# Mutating a nanobody against aspartate 1-decarboxylase

The surface this nanobody covers on aspartate 1-decarboxylase from Rhodospirillales is made of strands, loops and a short helix near the C-terminus.

Target sequence: MIMRSVMAVKLHGLCVTRCELLYSGSITLPPPIMESAQLSYGDMVSIYNFNNGARYDTYVIEGSDDKTIGINGPSARLCYKGDRIVVAQYVVTDEKINPRVLFFDDQNREVEFESVF

Starting nanobody: QVKLEESGGGLVQAGGSLRLSCAASGRTEIIILMGWFRQTPGKERELVAAIFLDDGSTHYADSVKGRFTISRDNAKSTVYLQMNSLKPEDTAVYYCAAVDLIRRESYWGPGTQVTVSS

Computed backbone of the complex, before any changes:
């Protein structure tokens, strides 16, 4: 049995709406996005920033509204409001899984992949 | 601005193979996603395959999984679509597309005809 780290979730093109230095390290995600992605409070995720190339890991916390994408804690120094990011979850498993890849417009609403084009 | 140009289309018998190429020129450093769409007359354009240039991950339409492979050559700013085990229903005009996600801009090639005969 070989356990591999595989991508389970990729949230492509989220727009950062808030950077909050004076919080515990986390990313705030809207509940609808967490539900679509099947992400839970406390899940570890990797963040990739298109605007500046930053890459870092953090934990998911649930937001109170449908729109806030918050980078909290020291990682707030690695982003500006308006930056475009990827949020990826990797899991360790011996199963083959199809990653859930979700796409977003500039209002952080989930859209069909074809409409990204 | 980015310009895309497809090549490699043509006539092939069912069961055969073709490789399409899409060469990108201009400000290609802003492109993070490229893909292939196809369209038959009277139908909407449909996604065939896509590749994310940031990590190389790929996405395929169910109808082509296992038969088509998308790949890239970053040094040449070129994306390829290897089409194997072709069927008459794969007959279409194939379009290359590229996306600048930061600026929310899309670029399309003029298309290349693929015809698969029985």
């Amino acid at each position: 049995m070989i356990m591999r780290s595989v991508m389970a979730v990729k949230l492509h093109g989220l727009c950062v709406t808030r950077c909050e230095l004076l919080y515990s390290g986390s990313i705030t995600l809207p509940p609808p996005i967490m539900e679509s992605a099947q992400l839970s409070y406390g899940d570890m995720v990797s963040i990739y920033n298109f605007n500046n190339g930053a890459r870092y890991d953090t934990y998911v916390i649930e937001g109170s509204d449908d729109k806030t994408i918050g980078i909290n804690g020291p990682s707030a120094r690695l982003c500006y409001k308006g930056d475009r990011i990827v949020v990826a979850q990797y899991v360790v498993t011996d199963e083959k899984i199809n990653p859930r890849v979700l796409f977003f417009d500039d209002q952080n609403r989930e859209v069909e992949f074809e409409s990204v084009f | 601005q980015v310009k895309l140009e497809e090549s490699g289309g043509g006539l092939v018998q069912a069961g055969g193979s073709l490789r399409l190429s899409c060469a990108a020129s201009g400000r290609t450093e802003i492109i993070i996603l490229m893909g292939w769409f196809r369209q038959t007359p009277g139908k909407e354009r449909e996604l065939v395959a896509a590749i994310f240039l940031d990590d190389g991950s790929t996405h395929y339409a169910d109808s082509v999984k296992g038969r088509f492979t998308i790949s890239r050559d970053n040094a040449k700013s070129t994306v390829y679509l290897q089409m194997n085990s072709l069927k008459p229903e794969d007959t279409a005009v194939y379009y290359c597309a590229a996306v600048d996600l930061i600026r929310r801009e899309s670029y399309w090639g003029p298309g290349t005809q693929v015809t698969v005969s029985s």

In the starting complex, the target's Phe113 and Phe117 meet both CDR and framework residues. Its loop residue Phe50 touches all three CDRs, while Lys10 and His12 lie on a strand against CDR2.

Numbering is sequential along each chain, not by an antibody scheme. Structures and effects here are all computed, so every verdict comes from a modelled interface and none from an experiment. Each mutant is compared with the parent sequence, the best design up to that point.

## D54R and L101M

The binder's Asp54 in CDR2 and Leu101 in CDR3 both rest against target Phe50. Changing them to arginine and methionine is predicted to be neutral, and the parent sequence stays.

Met101 touches target His12 as well as Phe50. Arg54, however, sits near the like charge of target Arg55, and binder Ser57 loses its hydrogen bond to target Lys10. Gains and losses may cancel.

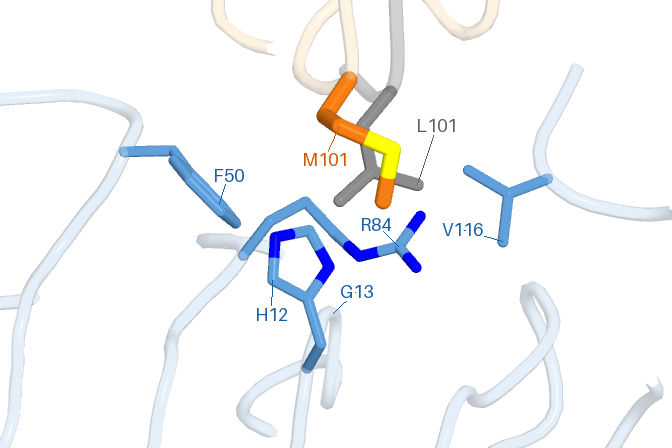
L101M near target His12, Phe50 and Arg84, with the old side chain in gray, the new one in orange and target residues in blue. Each close-up shows one of several predicted models, with close polar atoms joined by dashes; some don't hold up in repeat predictions, and the text doesn't count them.

## I102N and S106L

Both positions are in CDR3, where Ile102 contacts target Phe50 and Ser106 contacts target Phe117. Predicted affinity decreases, and the pair is dropped.

The mutant has no reliable pose, so its contacts cannot be read. Asparagine may be too polar for Phe50, or leucine too large for the serine's place.

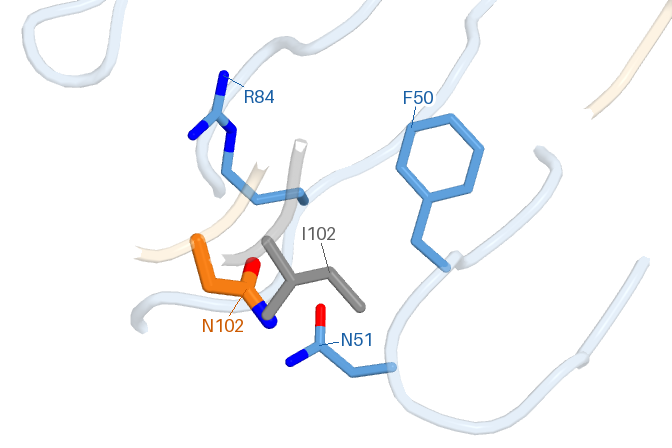
I102N with target Phe50, Asn51 and Arg84.

## G35P and L101Q

Gly35 of CDR1 only grazes target Phe117, while the binder's Leu101 lies against target Phe50. Predicted binding is reduced, so neither mutation is kept.

The model cannot place this mutant with confidence. Proline could distort the backbone at the end of CDR1, and glutamine puts a polar amide beside an aromatic ring. Either could be responsible.

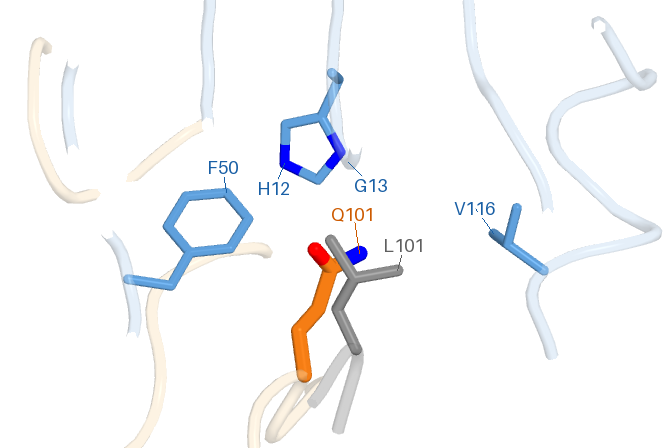
L101Q with target His12, Phe50 and Val116.

## L33K and M34E

In CDR1, Leu33 contacts target Phe113 and Phe117, and Met34 brushes Phe117. Making both residues charged is predicted to be deleterious, and the parent sequence is retained.

No dependable complex emerges. Lysine would probably pay to shed water between the aromatic rings. Position 34 usually points into a nanobody's core, where glutamate could disturb the fold.

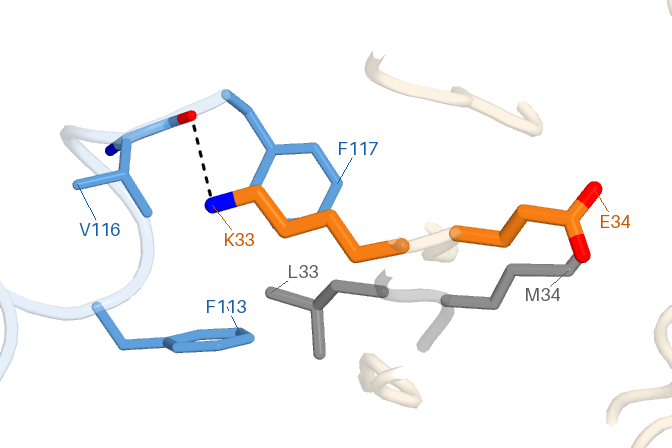
L33K and M34E with target Phe113, Val116 and Phe117.

## I32N and I102V

Ile32 in CDR1 and Ile102 in CDR3 both lean on target Phe50. Predicted affinity is higher, and this mutant becomes the parent sequence.

Asn32 still touches Phe50, and Val102 contacts both Phe50 and target Asn51. Valine keeps isoleucine's branched, nonpolar character with one carbon fewer, which may let CDR3 settle closer to this loop. The two mutations arrive together, so neither can be credited alone.

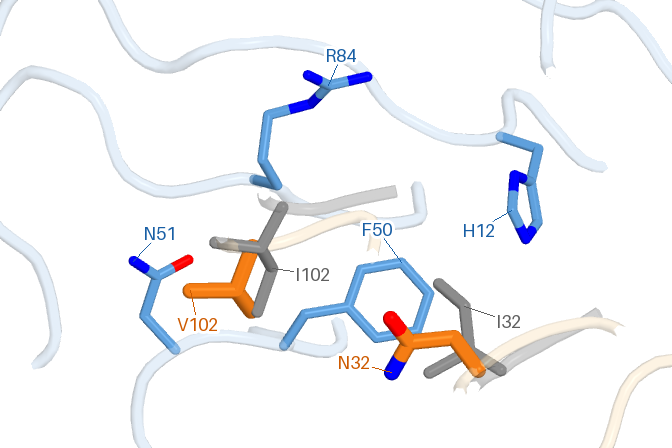
I102V and I32N with target His12, Phe50, Asn51 and Arg84.

## L101V and V102Y

In the new parent sequence, CDR3's Leu101 touches target His12 and Phe50, and Val102 touches target Phe50 and Asn51. These mutations are predicted to weaken binding and are not carried forward.

The pose is too uncertain to show contacts. Valine shortens the reach of position 101, while tyrosine adds considerable bulk next door.

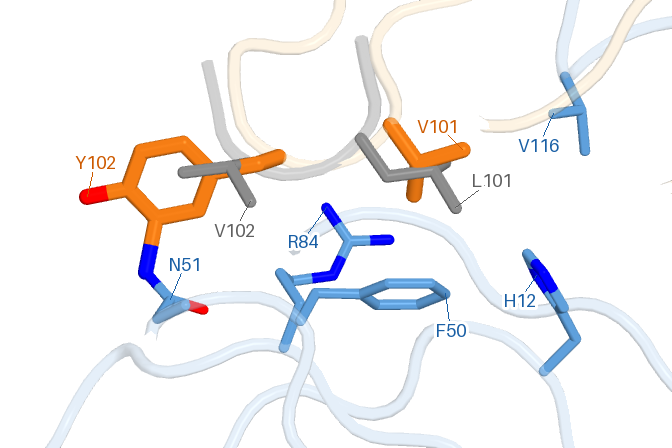
L101V and V102Y with target His12, Phe50, Asn51, Arg84 and Val116.

## N32V and A50Y

Asn32 of CDR1 sits against target Phe50, and the binder's Ala50 in CDR2 contacts target Phe113 and Phe117. Predicted affinity is much lower, leaving the parent sequence in place.

There is no trustworthy pose. Position 32 has already accommodated isoleucine, so tyrosine is the likelier problem, though it is not tested alone. Where a methyl group already reaches the target's rings, a phenol may not fit.

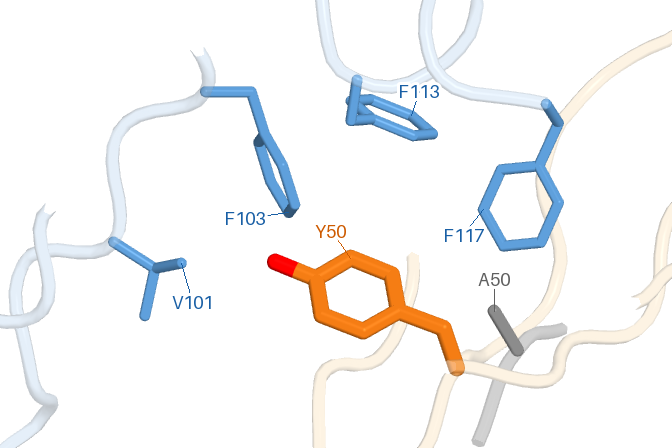
A50Y with target Val101, Phe103, Phe113 and Phe117.

## V102Y

Here tyrosine alone replaces CDR3's Val102, which contacts target Phe50 and Asn51. The mutation is predicted to be strongly deleterious and is discarded.

The binder's placement is again uncertain, but this time the loss belongs to tyrosine, whose ring may be too large for the site. Why the loss is milder alongside L101V is unexplained.

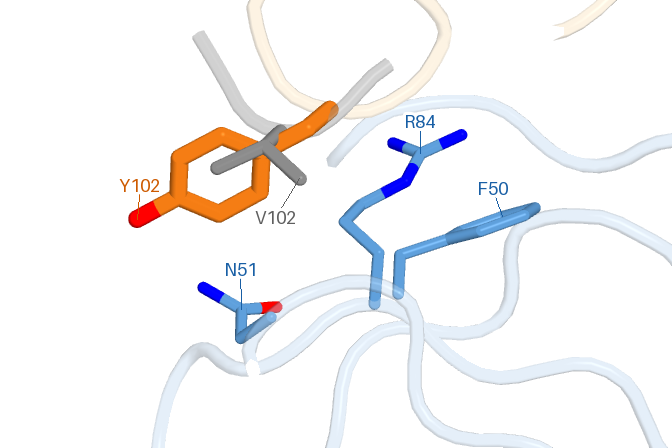
V102Y with target Phe50, Asn51 and Arg84.

## F52W and V102E

Phe52 in CDR2 contacts target His12, Phe103 and Phe113, while Val102 in CDR3 meets target Phe50 and Asn51. Predicted affinity decreases sharply, and the parent sequence stands.

Without a credible pose, the cause remains open. Tryptophan could crowd the surrounding rings, and glutamate brings charge to a nonpolar contact.

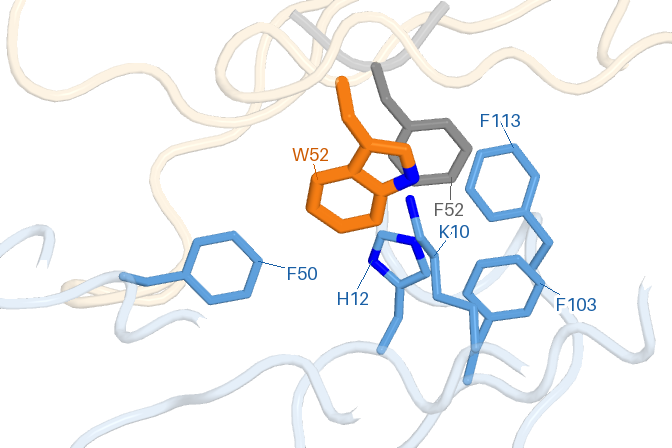
F52W with target Lys10, His12, Phe50, Phe103 and Phe113.

## S106L

In this parent sequence, Ser106 of CDR3 only skims target Val116 and Phe117. With leucine there, predicted binding is reduced, so serine stays.

The model finds no convincing arrangement. Leucine may crowd the target's C-terminus or reshape CDR3. It could also account for the earlier loss with I102N, so that result says little about asparagine.

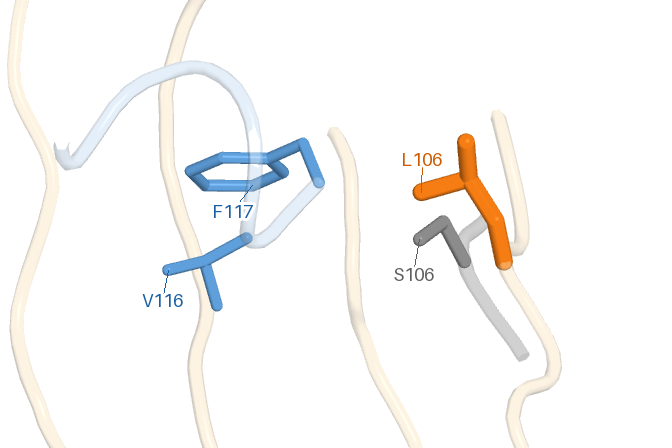
S106L with target Val116 and Phe117.

## V102F

Phenylalanine replaces the CDR3 valine that touches target Phe50 and Asn51. Predicted affinity is lower, and Val102 is retained.

This mutant also lacks a reliable pose. Both aromatic residues tried here lose to valine, which suggests that ring bulk is a problem even without tyrosine's hydroxyl.

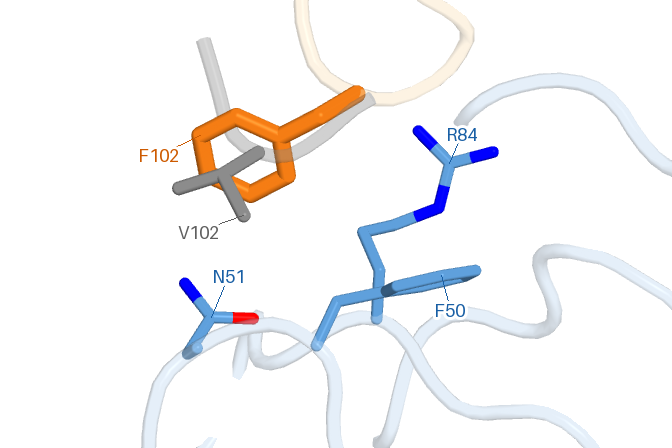
V102F with target Phe50, Asn51 and Arg84.

## L33F and F52W

CDR1's Leu33 lies against target Phe113 and Phe117, and CDR2's Phe52 against target His12, Phe103 and Phe113. Enlarging both is predicted to weaken binding greatly, and the pair is set aside.

No pose is well supported. Both residues border Phe113, so the extra volume may overfill that region. Tryptophan 52 appears in two large predicted losses, though never by itself.

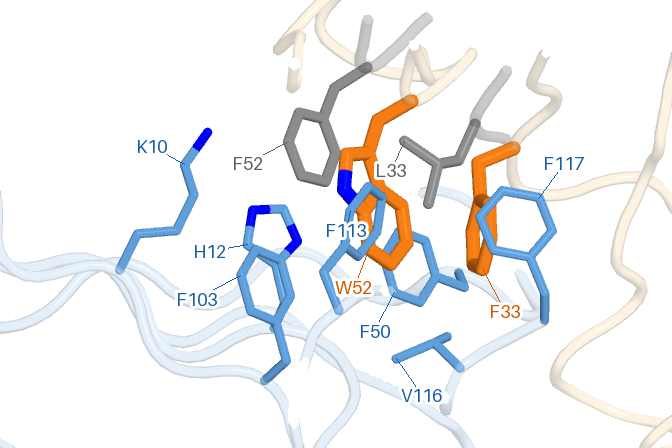
F52W and L33F with target Lys10, His12, Phe50, Phe103, Phe113, Val116 and Phe117.

## H59W

His59 in CDR2 rests on target Phe113. With tryptophan in its place, predicted binding is improved, and the mutant takes over as the parent sequence.

Trp59 keeps the same partner, and its broader, less polar ring probably covers Phe113 more fully. Elsewhere, framework Leu47 gains contact with target Phe117, and binder Arg104 now lies against target Arg84, hinting at a small shift in the interface.

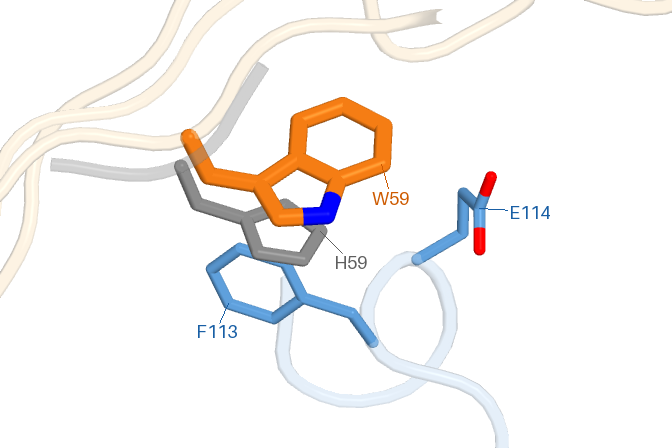
H59W with target Phe113 and Glu114.

## F52L and S57F

Within CDR2, Phe52 contacts target His12, Phe103 and Phe113, while Ser57 now makes only a glancing contact with target Lys10. Predicted affinity increases greatly, and both mutations enter the parent sequence.

Leu52 keeps the old partners and adds Lys10, and Phe57 reaches target Val101. Binder Asp54 forms a salt bridge with Lys10, Leu33 gains target Val116, and Ala50 touches target Phe117. Binder Arg104 no longer presses against target Arg84.

A smaller residue at 52 may let CDR2 seat more closely while the ring at 57 covers fresh nonpolar surface. Their separate shares are unknown.

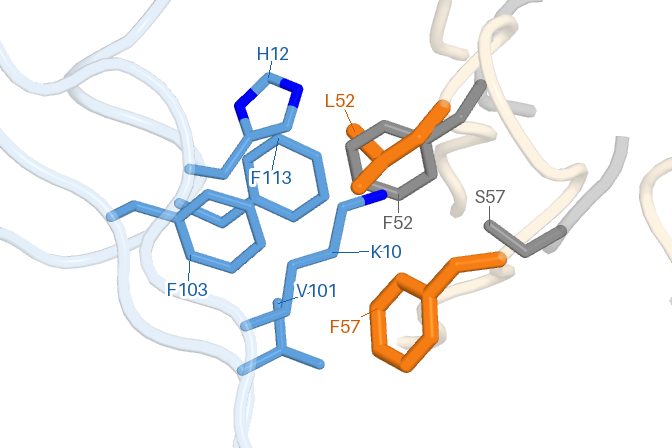
F52L and S57F with target Lys10, His12, Val101, Phe103 and Phe113.

## W59L and A97W

Trp59 of CDR2 covers target Phe113, and Ala97 at the base of CDR3 touches target Phe117. This pair is predicted to be highly deleterious and is not adopted.

The mutant cannot be positioned reliably. Leucine gives up the broad ring at 59, while tryptophan at 97 may occupy space that Phe117 needs.

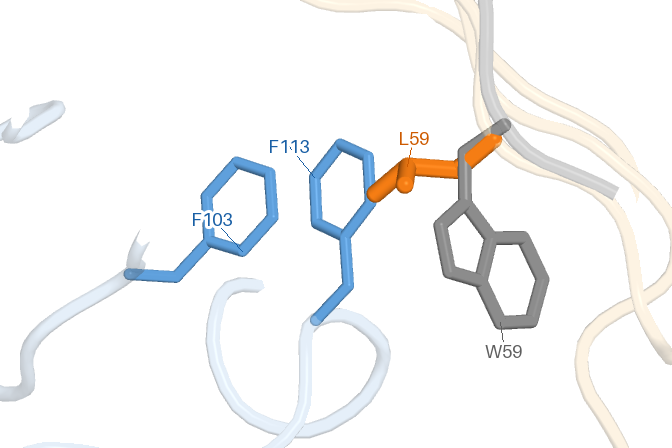
W59L with target Phe103 and Phe113, shown with the mutant laid onto the parent's pose.

## L52I

Leu52 in CDR2 contacts target Lys10, His12, Phe103 and Phe113. Swapping it for its isomer is predicted to weaken binding, so leucine remains.

Ile52 holds on to His12 and Phe103 but loses Lys10 and Phe113. The two side chains are equal in size, so shape is the likely cause: isoleucine branches nearer the backbone and apparently cannot span the same site.

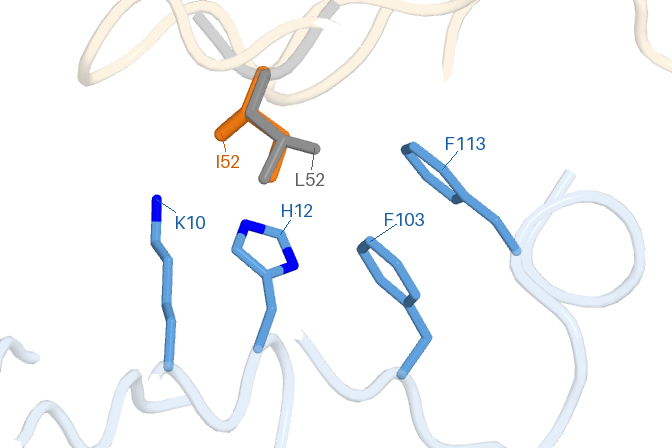
L52I with target Lys10, His12, Phe103 and Phe113.

## The resulting design

The best design carries I32N, F52L, S57F, H59W and I102V. Its predicted affinity is much higher than that of the starting nanobody, and its interface is modelled with confidence.

Final nanobody: QVKLEESGGGLVQAGGSLRLSCAASGRTEIINLMGWFRQTPGKERELVAAILLDDGFTWYADSVKGRFTISRDNAKSTVYLQMNSLKPEDTAVYYCAAVDLVRRESYWGPGTQVTVSS

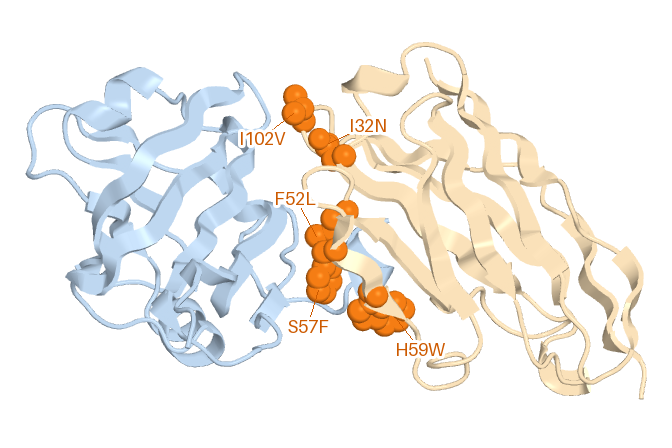
The whole final complex, with the target in pale blue, the binder in pale orange and side chains that differ from the start as orange spheres.

## What this target wants from a binder

The predictions favor a closely fitted nonpolar surface around target Phe113 and Phe117. The binder supplies Leu33, framework Phe37 and Leu47, Val99, and small alanines at 50 and 97. Tryptophan is favored over histidine at 59, against Phe113.

In CDR2, the favored combination is leucine at 52, spanning target Lys10, His12, Phe103 and Phe113, with phenylalanine at 57 on target Val101. The binder's Asp54 and Asp55 offer negative charge to Lys10.

At target Phe50, the models favor aliphatic side chains in CDR3: a compact valine at 102 and leucine at 101, whose backbone also hydrogen-bonds to target Arg84. Asparagine is accommodated at binder position 32. Nearby, binder Arg104 forms a salt bridge with target Asp106, though it remains close to the like charge of Arg84.

The clearest things to avoid are aromatic rings at binder position 102, isoleucine at 52 and leucine at 106, each predicted to weaken binding on its own. Paired mutations argue more tentatively against charge at 33, 34 or 102, proline at 35, glutamine at 101, and larger rings at 33, 50, 52 or 97.